# Designing a minibinder against tRNA-2-methylthio-N(6)-dimethylallyladenosine synthase

The target is tRNA-2-methylthio-N(6)-dimethylallyladenosine synthase from unclassified Candidatus Rokubacteria, possibly just one domain of it.

Target sequence: MLLRMNRGYTRARYLELVGEIRDAVPEMAFSTDVIVGFPGETEDDFEETLGMVDRVGYDNVFVFRYSRRPGTPAAAMADQVPDEVKAHRNGRLLEVAERVATERSRRLLGKTLDVLVDGVSKKHASELSGRTRCNRVVNFDGQGRASIGDVTRVRVTEVLPHSLRGTLAAHAEETPCLSK

Starting binder sequence: MKIFELLRRFFRKKKEFRKLFEEIAEKYDFYLEEVGVIEKDGHVYLIVYLYDKDGKFPPLKFVQPLNPLFKKRR

Predicted starting complex, target first:
């Protein structure tokens, strides 16, 4: 009983930790790394991992499949997970992680964000690409008014699995900062 | 902005985040492994890494572009 209660308490504390950081630094995005198929991982263990990814709402999850390497302590463990099971767990985790990350990004629809322009879009000819303060990729039409190296304002119009699209916002109404 | 002023603002931000994450990590019995800064492809990033010492939860990783560079036009 105490162990079961402690397990639920520990999960609640982790979620409180995440919430407190999000309250204190709302622009910062969370990511994590998850290894699937480490020796001894059961179906119940994996389902708990899926549940945590869903509940925490990571903005990005890097999924790695355990790969047996002779000479490591893990390679000598008796409870090796079959390759087919690792592949299935990898696919399931990626699906959940992508859904969760997309839902987090949907909170940005209609918002105008600062974007550091860092290149041309790989997805859309004649568009620019840049990064938000939360390290998300945004593709947008520069309209001949934005250049690589600029920080510009972009209104988010579309959320995609791995990027955002947007439109260049009106110029700031602030007095231009001339070299003074 | 002069390079020294940019660096000064940058280190001040790093100190602010380190203090914040140290307080939170201690409150929840997590380890603060790293509050660091890297430069990649012309961007300056804050990296924060927290982990549960018992390994029961995935690590928390934060990567944020630190932009004085977002504001260098000012």
């Amino acid at each position: 009983m105490l162990l079961r209660m402690n397990r639920g308490y520990t999960r609640a504390r982790y979620l409180e930790l995440v919430g407190e950081i999000r309250d204190a630094v709302p622009e910062m995005a969370f990511s994590t790394d998850v290894i699937v198929g480490f020796p001894g991982e059961t179906e119940d263990d994996f389902e708990e991992t899926l549940g945590m990814v869903d509940r925490v709402g990571y903005d990005n999850v890097f999924v790695f499949r355990y790969s047996r390497r002779p000479g490591t302590p893990a390679a000598a463990m008796a409870d090796q997970v079959p390759d087919e099971v690792k592949a299935h767990r990898n696919g399931r985790l990626l699906e959940v992680a992508e859904r969760v990350a997309t839902e987090r990004s949907r909170r940005l629809l209609g918002k105008t964000l600062d974007v550091l322009v860092d290149g041309v879009s790989k997805k859309h000819a004649s568009e620019l690409s840049g990064r938000t303060r939360c390290n998300r990729v945004v593709n947008f039409d520069g309209q001949g008014r934005a250049s690589i190296g600029d920080v510009t304002r972009v209104r988010v119009t579309e959320v995609l699995p791995h990027s955002l699209r947007g439109t260049l916002a009106a110029h700031a109404e602030e007095t231009p900062c001339l070299s003074k | 902005m002069k390079i020294f002023e940019l660096l000064r603002r940058f280190f001040r931000k790093k100190k602010e985040f380190r203090k914040l994450f140290e307080e939170i990590a201690e409150k929840y019995d997590f380890y603060l492994e790293e509050v660091g800064v890297i430069e990649k492809d012309g961007h300056v990033y804050l990296i924060v890494y927290l982990y549960d010492k018992d390994g029961k939860f995935p690590p928390l990783k934060f990567v944020q572009p630190l932009n004085p560079l977002f504001k260098k036009r000012r």

Nothing here is measured; all structures and binding effects are computational predictions.

## The central loop, the helix and the second strand

Our first mutant changes the starting binder by F57P. Its loop residue Phe57 rests against the target's Thr10, Arg11, Tyr14 and Met52. Is the effect on affinity positive, negative or null?

Prediction: negative. Proline reaches only Thr10 and Tyr14, and the binder shifts. The short, rigid residue probably covers this patch poorly. The starting binder remains our working design.

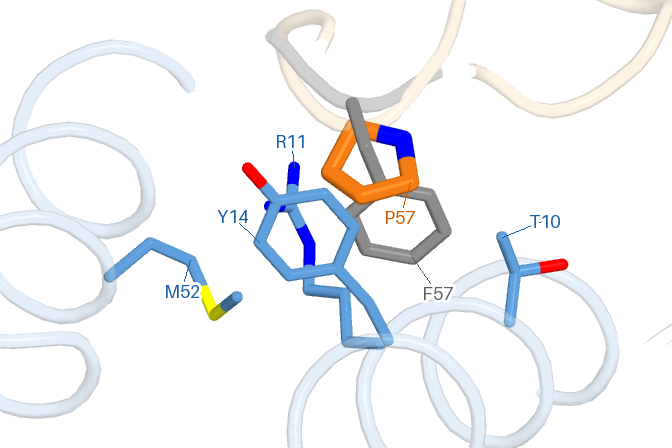
F57P beside target Thr10, Arg11, Tyr14 and Met52, with the old side chain gray, the new one orange and target residues blue. Only one of the repeated predictions is pictured each time, with dashes for its possible hydrogen bonds; a bond that most other predictions lack is treated as absent in the text.

Now take F21Y+Y28W+F30W+F57R. On the target, Phe21 touches Ile21 and Met28, while Tyr28 lies along Arg13, Glu16 and Leu17 and hydrogen-bonds to Glu20. The binder's Phe30 meets target Tyr14 and Leu17. Does this mutant bind more or less avidly?

Prediction: less avidly, it seems. Both tryptophans preserve the old contacts, but Tyr21 only grazes the target, and Arg57 brings positive charge near target Arg13. Either could hurt, though we cannot separate the four changes.

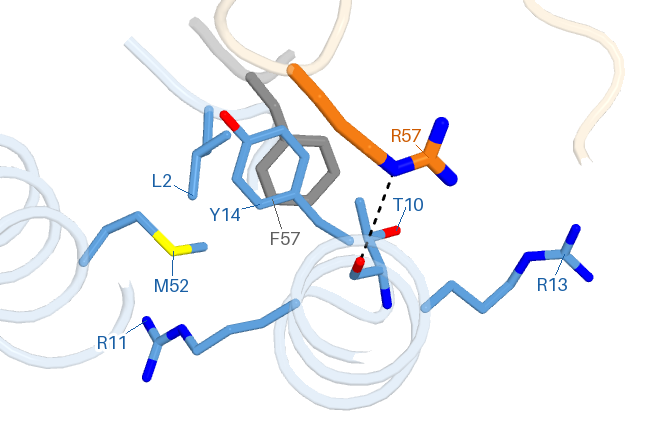
F57R near target Thr10, Arg11, Arg13, Tyr14 and Met52.

On the binder's second strand, His43 leans on target Leu116 and Asp118. Is H43F deleterious to binding?

Prediction: no, it is neutral. Phenylalanine touches the same pair, so either ring seems adequate. We keep histidine.

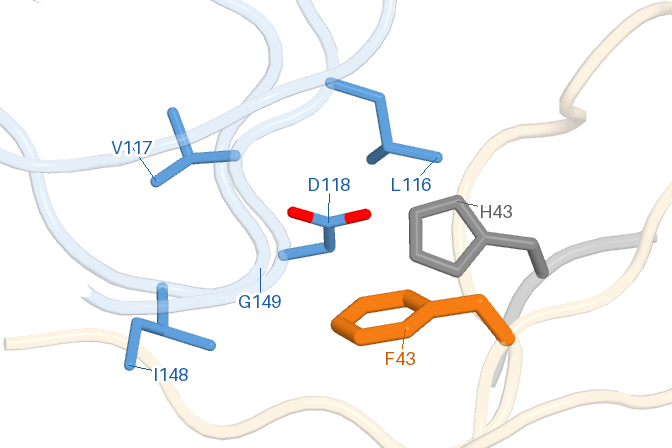
H43F near target Leu116, Val117 and Asp118.

Y28N replaces the helix tyrosine that spans target Arg13, Glu16 and Leu17 and bonds to Glu20. Is this mutant a poorer binder than the working design?

Prediction: yes, far poorer. Asparagine still hydrogen-bonds to Glu20 but packs only against Leu17. The bond apparently cannot make up for the ring's broad surface.

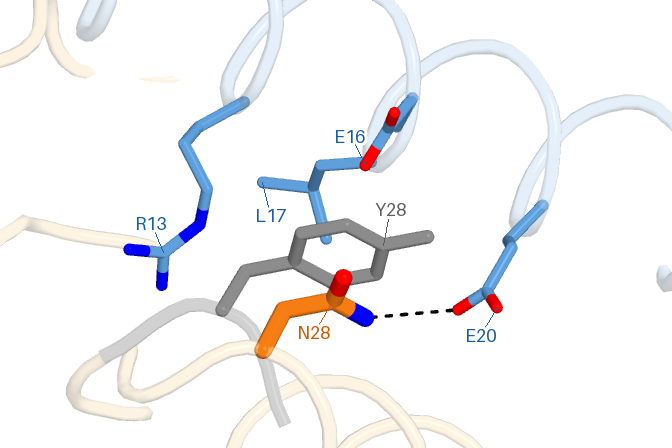
Y28N beside target Arg13, Glu16, Leu17 and Glu20.

## The third strand and the tail

The binder's Phe62 sits among the target's hydrophobic Ile21, Met28 and Phe30. Is the effect of F62L on affinity positive, negative or null?

Prediction: positive. Leucine keeps those partners, while binder Val63 gains a backbone hydrogen bond with target Ala29, and binder His43 bonds to target Asp118. The smaller side chain may let the strand settle against the target's strand. F62L joins the working design.

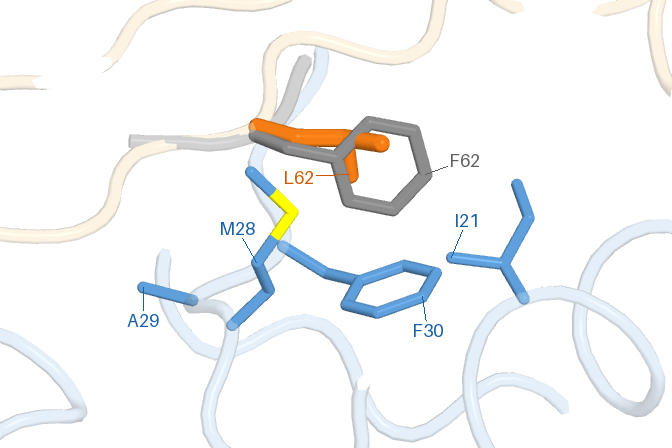
F62L among target Ile21, Met28, Ala29 and Phe30.

Consider Y28H+V48A+L60M+F70L. Besides the familiar Tyr28, this replaces Val48, which brushes target Met28; Leu60, against target Tyr14, Leu17 and Phe30; and Phe70, against target Leu116, Thr132, Arg133 and Val151. Does the mutant bind more or less avidly?

Prediction: less avidly, it seems. Met60 adds target Val18, but Ala48 and Leu70 make no lasting contact. His28 keeps the Glu20 bond with less packing. Given Y28N, the smaller ring is a suspect, though no change is isolated.

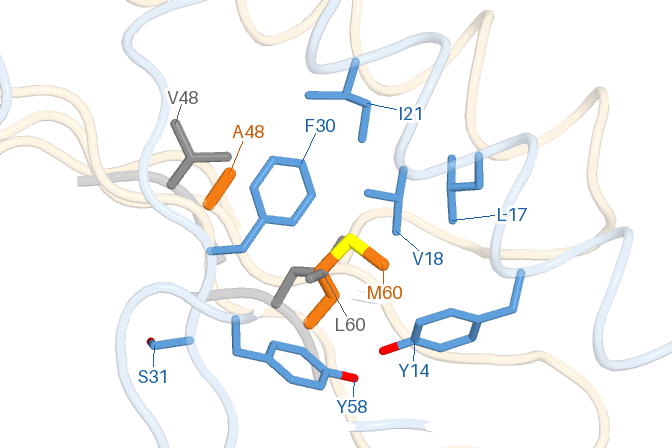
L60M and V48A, with target residues including Tyr14, Leu17, Val18 and Phe30.

F70E puts a charge in the binder's tail, where Phe70 covers target Leu116, Thr132, Arg133 and Val151. Is it deleterious to binding?

Prediction: no, it is neutral. Glutamate makes no steady contact, which suggests that the ring's packing contributes little. Phe70 stays.

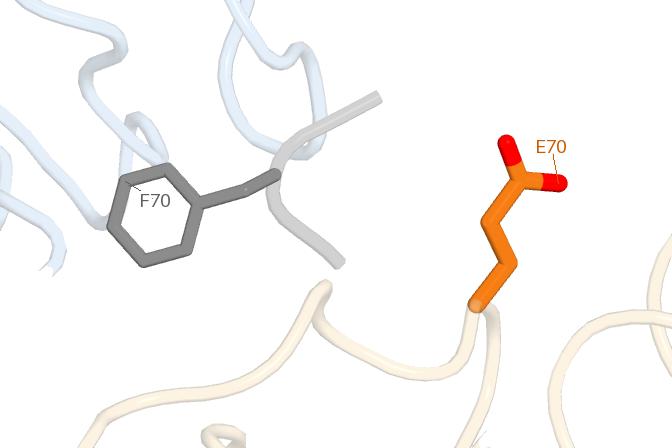
F70E, with the old binder laid onto the new pose and no target residue close enough to draw.

The binder's Lys61 pairs its backbone with target Ser31 and forms a salt bridge with target Asp33. Is the K61R mutant a poorer binder than the working design?

Prediction: no, an equivalent one. Arginine preserves both interactions and also touches the target's Phe62. Either positive side chain seems to serve, and we retain lysine.

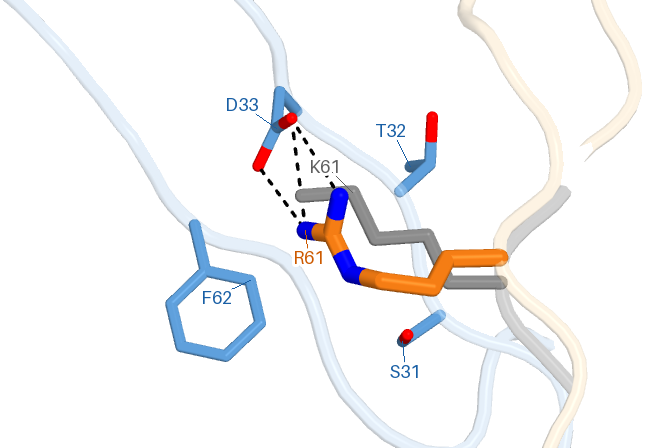
K61R near target Ser31, Thr32, Asp33 and Phe62.

Near the binder's end, Arg73 lies against the target's like-charged Arg153. Is the effect of R73K on affinity positive, negative or null?

Prediction: null. Lysine touches target Asp150 instead, so this part of the tail probably has no strongly preferred partner. Arg73 stays.

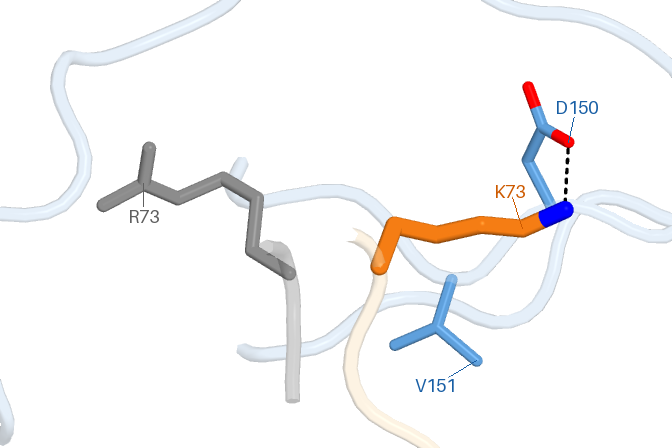
R73K near target Asp150 and Val151, with the old binder laid onto the new pose.

## The helix and its fellow contacts in strand and tail

Back on the binder's helix, Phe21 packs against target Ile21 and Met28. After F21M, does it bind more or less avidly?

Prediction: less avidly, it seems. Methionine touches only Ile21, and binder Lys61 loses its salt bridge. A broad, nonpolar ring may bridge the two target residues better than a flexible chain.

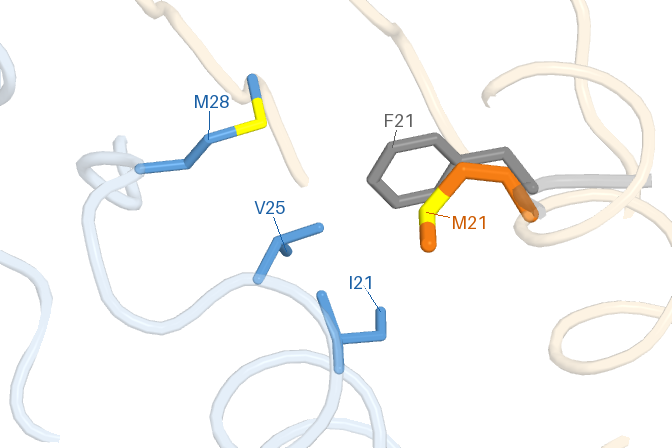
F21M beside target Ile21, Val25 and Met28.

F70R puts a positive charge in place of the tail ring that touches target Leu116, Thr132, Arg133 and Val151. Is it deleterious to binding?

Prediction: no, it is neutral. Arginine finds no stable partner. Since both charges are tolerated, this position appears to matter little, and we leave it alone.

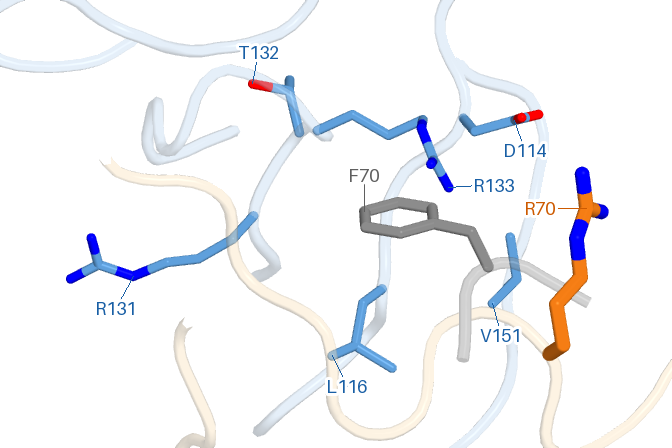
F70R with target residues including Leu116, Thr132, Arg133 and Val151.

Y28V offers a small hydrophobic side chain where tyrosine covers target Arg13, Glu16, Leu17 and Glu20. Is this mutant a poorer binder than the working design?

Prediction: yes, much poorer. Valine touches the first three but loses Glu20, hydrogen bond included. Binder Asp29 gains a salt bridge to target Arg13, while binder Lys61 loses its own. Together with Y28N, this suggests the site needs both bulk and a polar group.

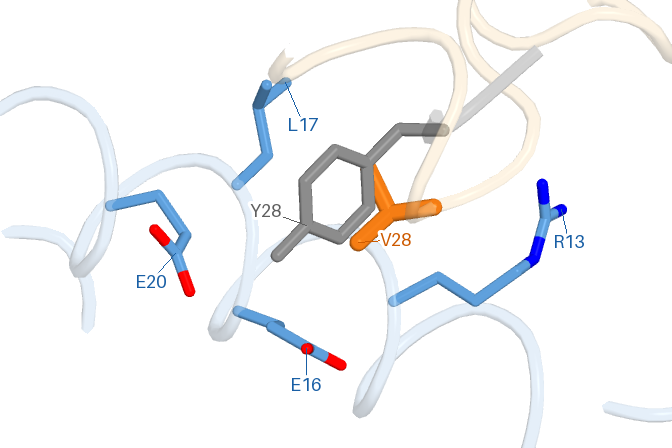
Y28V beside target Arg13, Glu16, Leu17 and Glu20.

The binder's Val63 holds target Ala29 through a backbone hydrogen bond. Is the effect of V63M on affinity positive, negative or null?

Prediction: positive. Methionine keeps that bond and adds no steady contact, so the contacts do not explain the gain. V63M enters the working design.

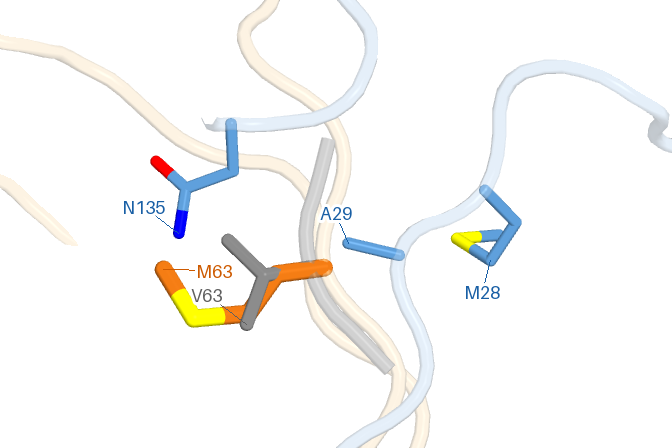
V63M near target Met28, Ala29 and Asn135.

Next is L20Q+F21D+K61N+K72M. On the target, Leu20 touches Ala24; Phe21 meets Ile21, Val25 and Met28; Lys61 holds Ser31 and Asp33; and Lys72 skims Gly149. Does the mutant bind more or less avidly?

Prediction: far less avidly, it seems. Positions 20, 21 and 72 lose contact, and the binder shifts. Asn61 trades the strand pairing and salt bridge for a hydrogen bond involving the backbone at target Thr32. Charge facing a hydrophobic patch and weakened strand pairing are both plausible causes, but we cannot divide the blame.

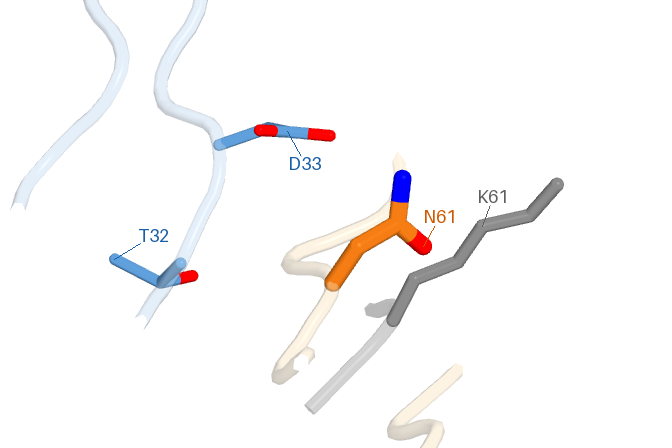
K61N near target Thr32 and Asp33, with the old binder laid onto the new pose.

## The loops flanking the third strand

Take L20I+F57M+N67G+K72M. On the target, Leu20 meets Ala24, Asn67 meets Leu116 and Lys72 brushes Gly149, while Phe57 covers Thr10, Arg11, Tyr14 and Met52. Is this combination deleterious to binding?

Prediction: no, it is neutral. Met57 keeps all its predecessor's partners except Met52, Ile20 just reaches Ala24, and Gly67 and Met72 sit free. The lost contacts may be minor, or offset by new ones from binder Leu60 and Gln64. We carry none of these changes forward.

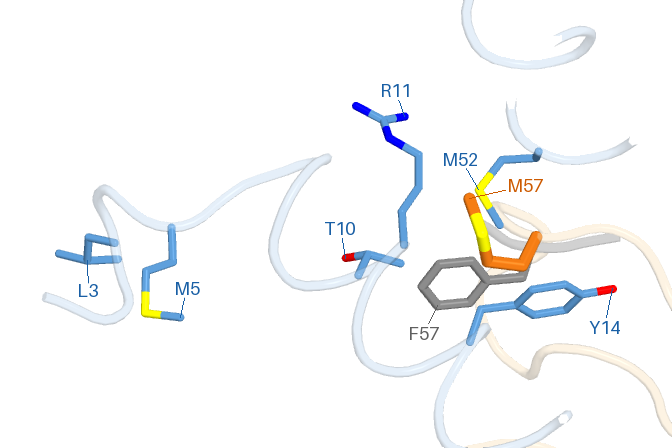
F57M near target Thr10, Arg11, Tyr14 and Met52.

In D54R+K56Y+F57M+P65N, the original Asp54 and Lys56 have no steady target partners, Phe57 covers its usual patch, and Pro65 rests on target Arg133 and Asn135. Is this mutant a poorer binder than the working design?

Prediction: no, a better one. Tyr56 packs against target Thr10, Arg54 grazes it, and Met57 keeps the whole patch. Asn65 forms a backbone hydrogen bond with target Arg133, perhaps helped by the backbone NH that proline lacks. No single change can claim the credit, and all four join the working design.

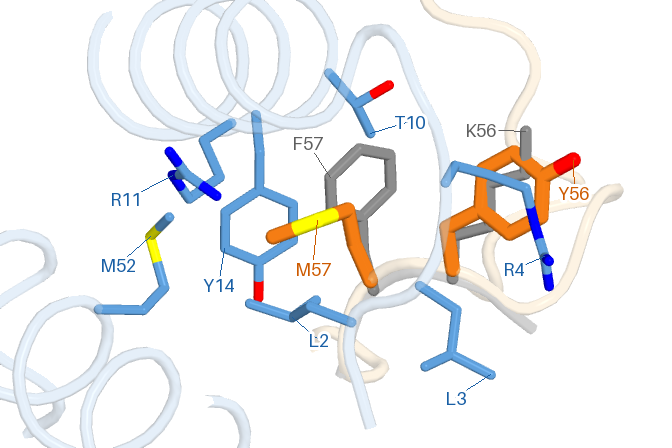
F57M and K56Y near target Thr10, Arg11, Tyr14 and Met52.

Now consider M63E+Q64E+N67G+R73L. On the target, Met63 bonds to Ala29 and now touches Asn135, Gln64 skims Val25, Glu27, Met28 and Arg133, and Asn67 meets Leu116. Arg73 forms a salt bridge with target Asp114 and touches Val151 and Arg153. Is the effect on affinity positive, negative or null?

Prediction: null. Glu63 keeps the backbone bond, and Glu64 packs against target Glu27, Met28 and Arg133. Gly67 hardly reaches the target, and Leu73 lets go. Gains and losses may cancel, and the working design stands.

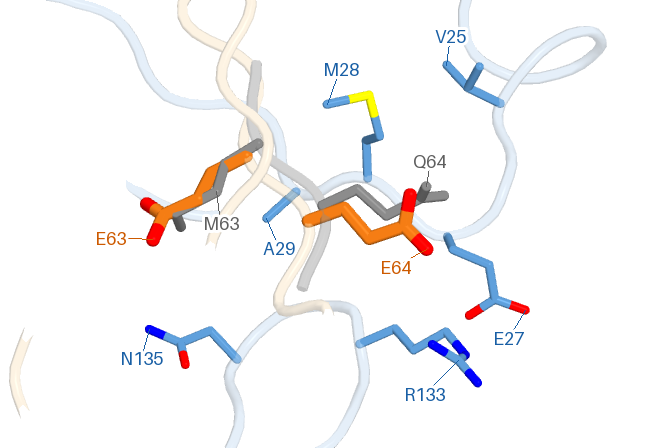
M63E and Q64E near target Glu27, Met28, Ala29, Arg133 and Asn135.

## What this target wants

The best design carries D54R+K56Y+F57M+F62L+V63M+P65N. It is predicted to bind far better than the starting binder, with a confidently modelled interface.

Final binder sequence: MKIFELLRRFFRKKKEFRKLFEEIAEKYDFYLEEVGVIEKDGHVYLIVYLYDKRGYMPPLKLMQNLNPLFKKRR

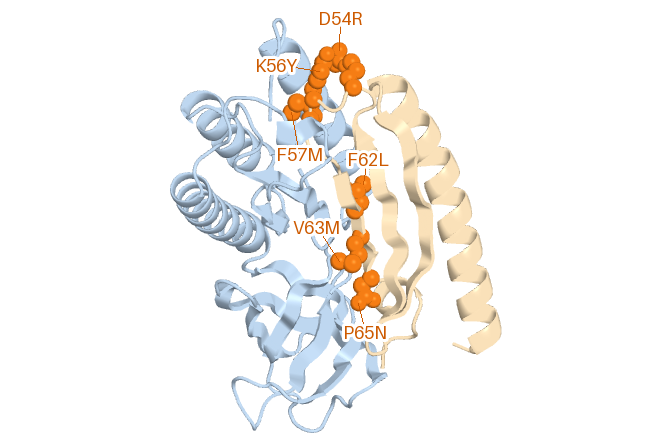
The whole final complex, with the target pale blue, the binder pale orange and side chains that differ from the start as orange spheres.

The predictions favor a binder helix and strand that share the target's hydrophobic surface around Leu17, Ile21 and Met28. On the helix, they favor phenylalanine at 21 and, above all, tyrosine at 28, whose ring packs broadly while its hydroxyl can reach target Glu20.

On the strand, they favor backbone bonds from binder positions 61, 63 and 65 to target Ser31, Ala29 and Arg133. Position 61 suits lysine or arginine opposite target Asp33, leucine is preferred to phenylalanine at 62, and methionine to valine at 63. In the preceding loop, a sizeable nonpolar residue at 57 covers target Tyr14 and its neighbors. Arg54, Tyr56, Met57 and Asn65 are favored only as a group.

Binder positions 43, 70 and 73 appear tolerant of the changes tried. The predictions argue against small residues at 28, methionine at 21 and proline at 57. With less certainty, because these came in combinations, they also discourage aspartate at 21, arginine at 57 and asparagine at 61.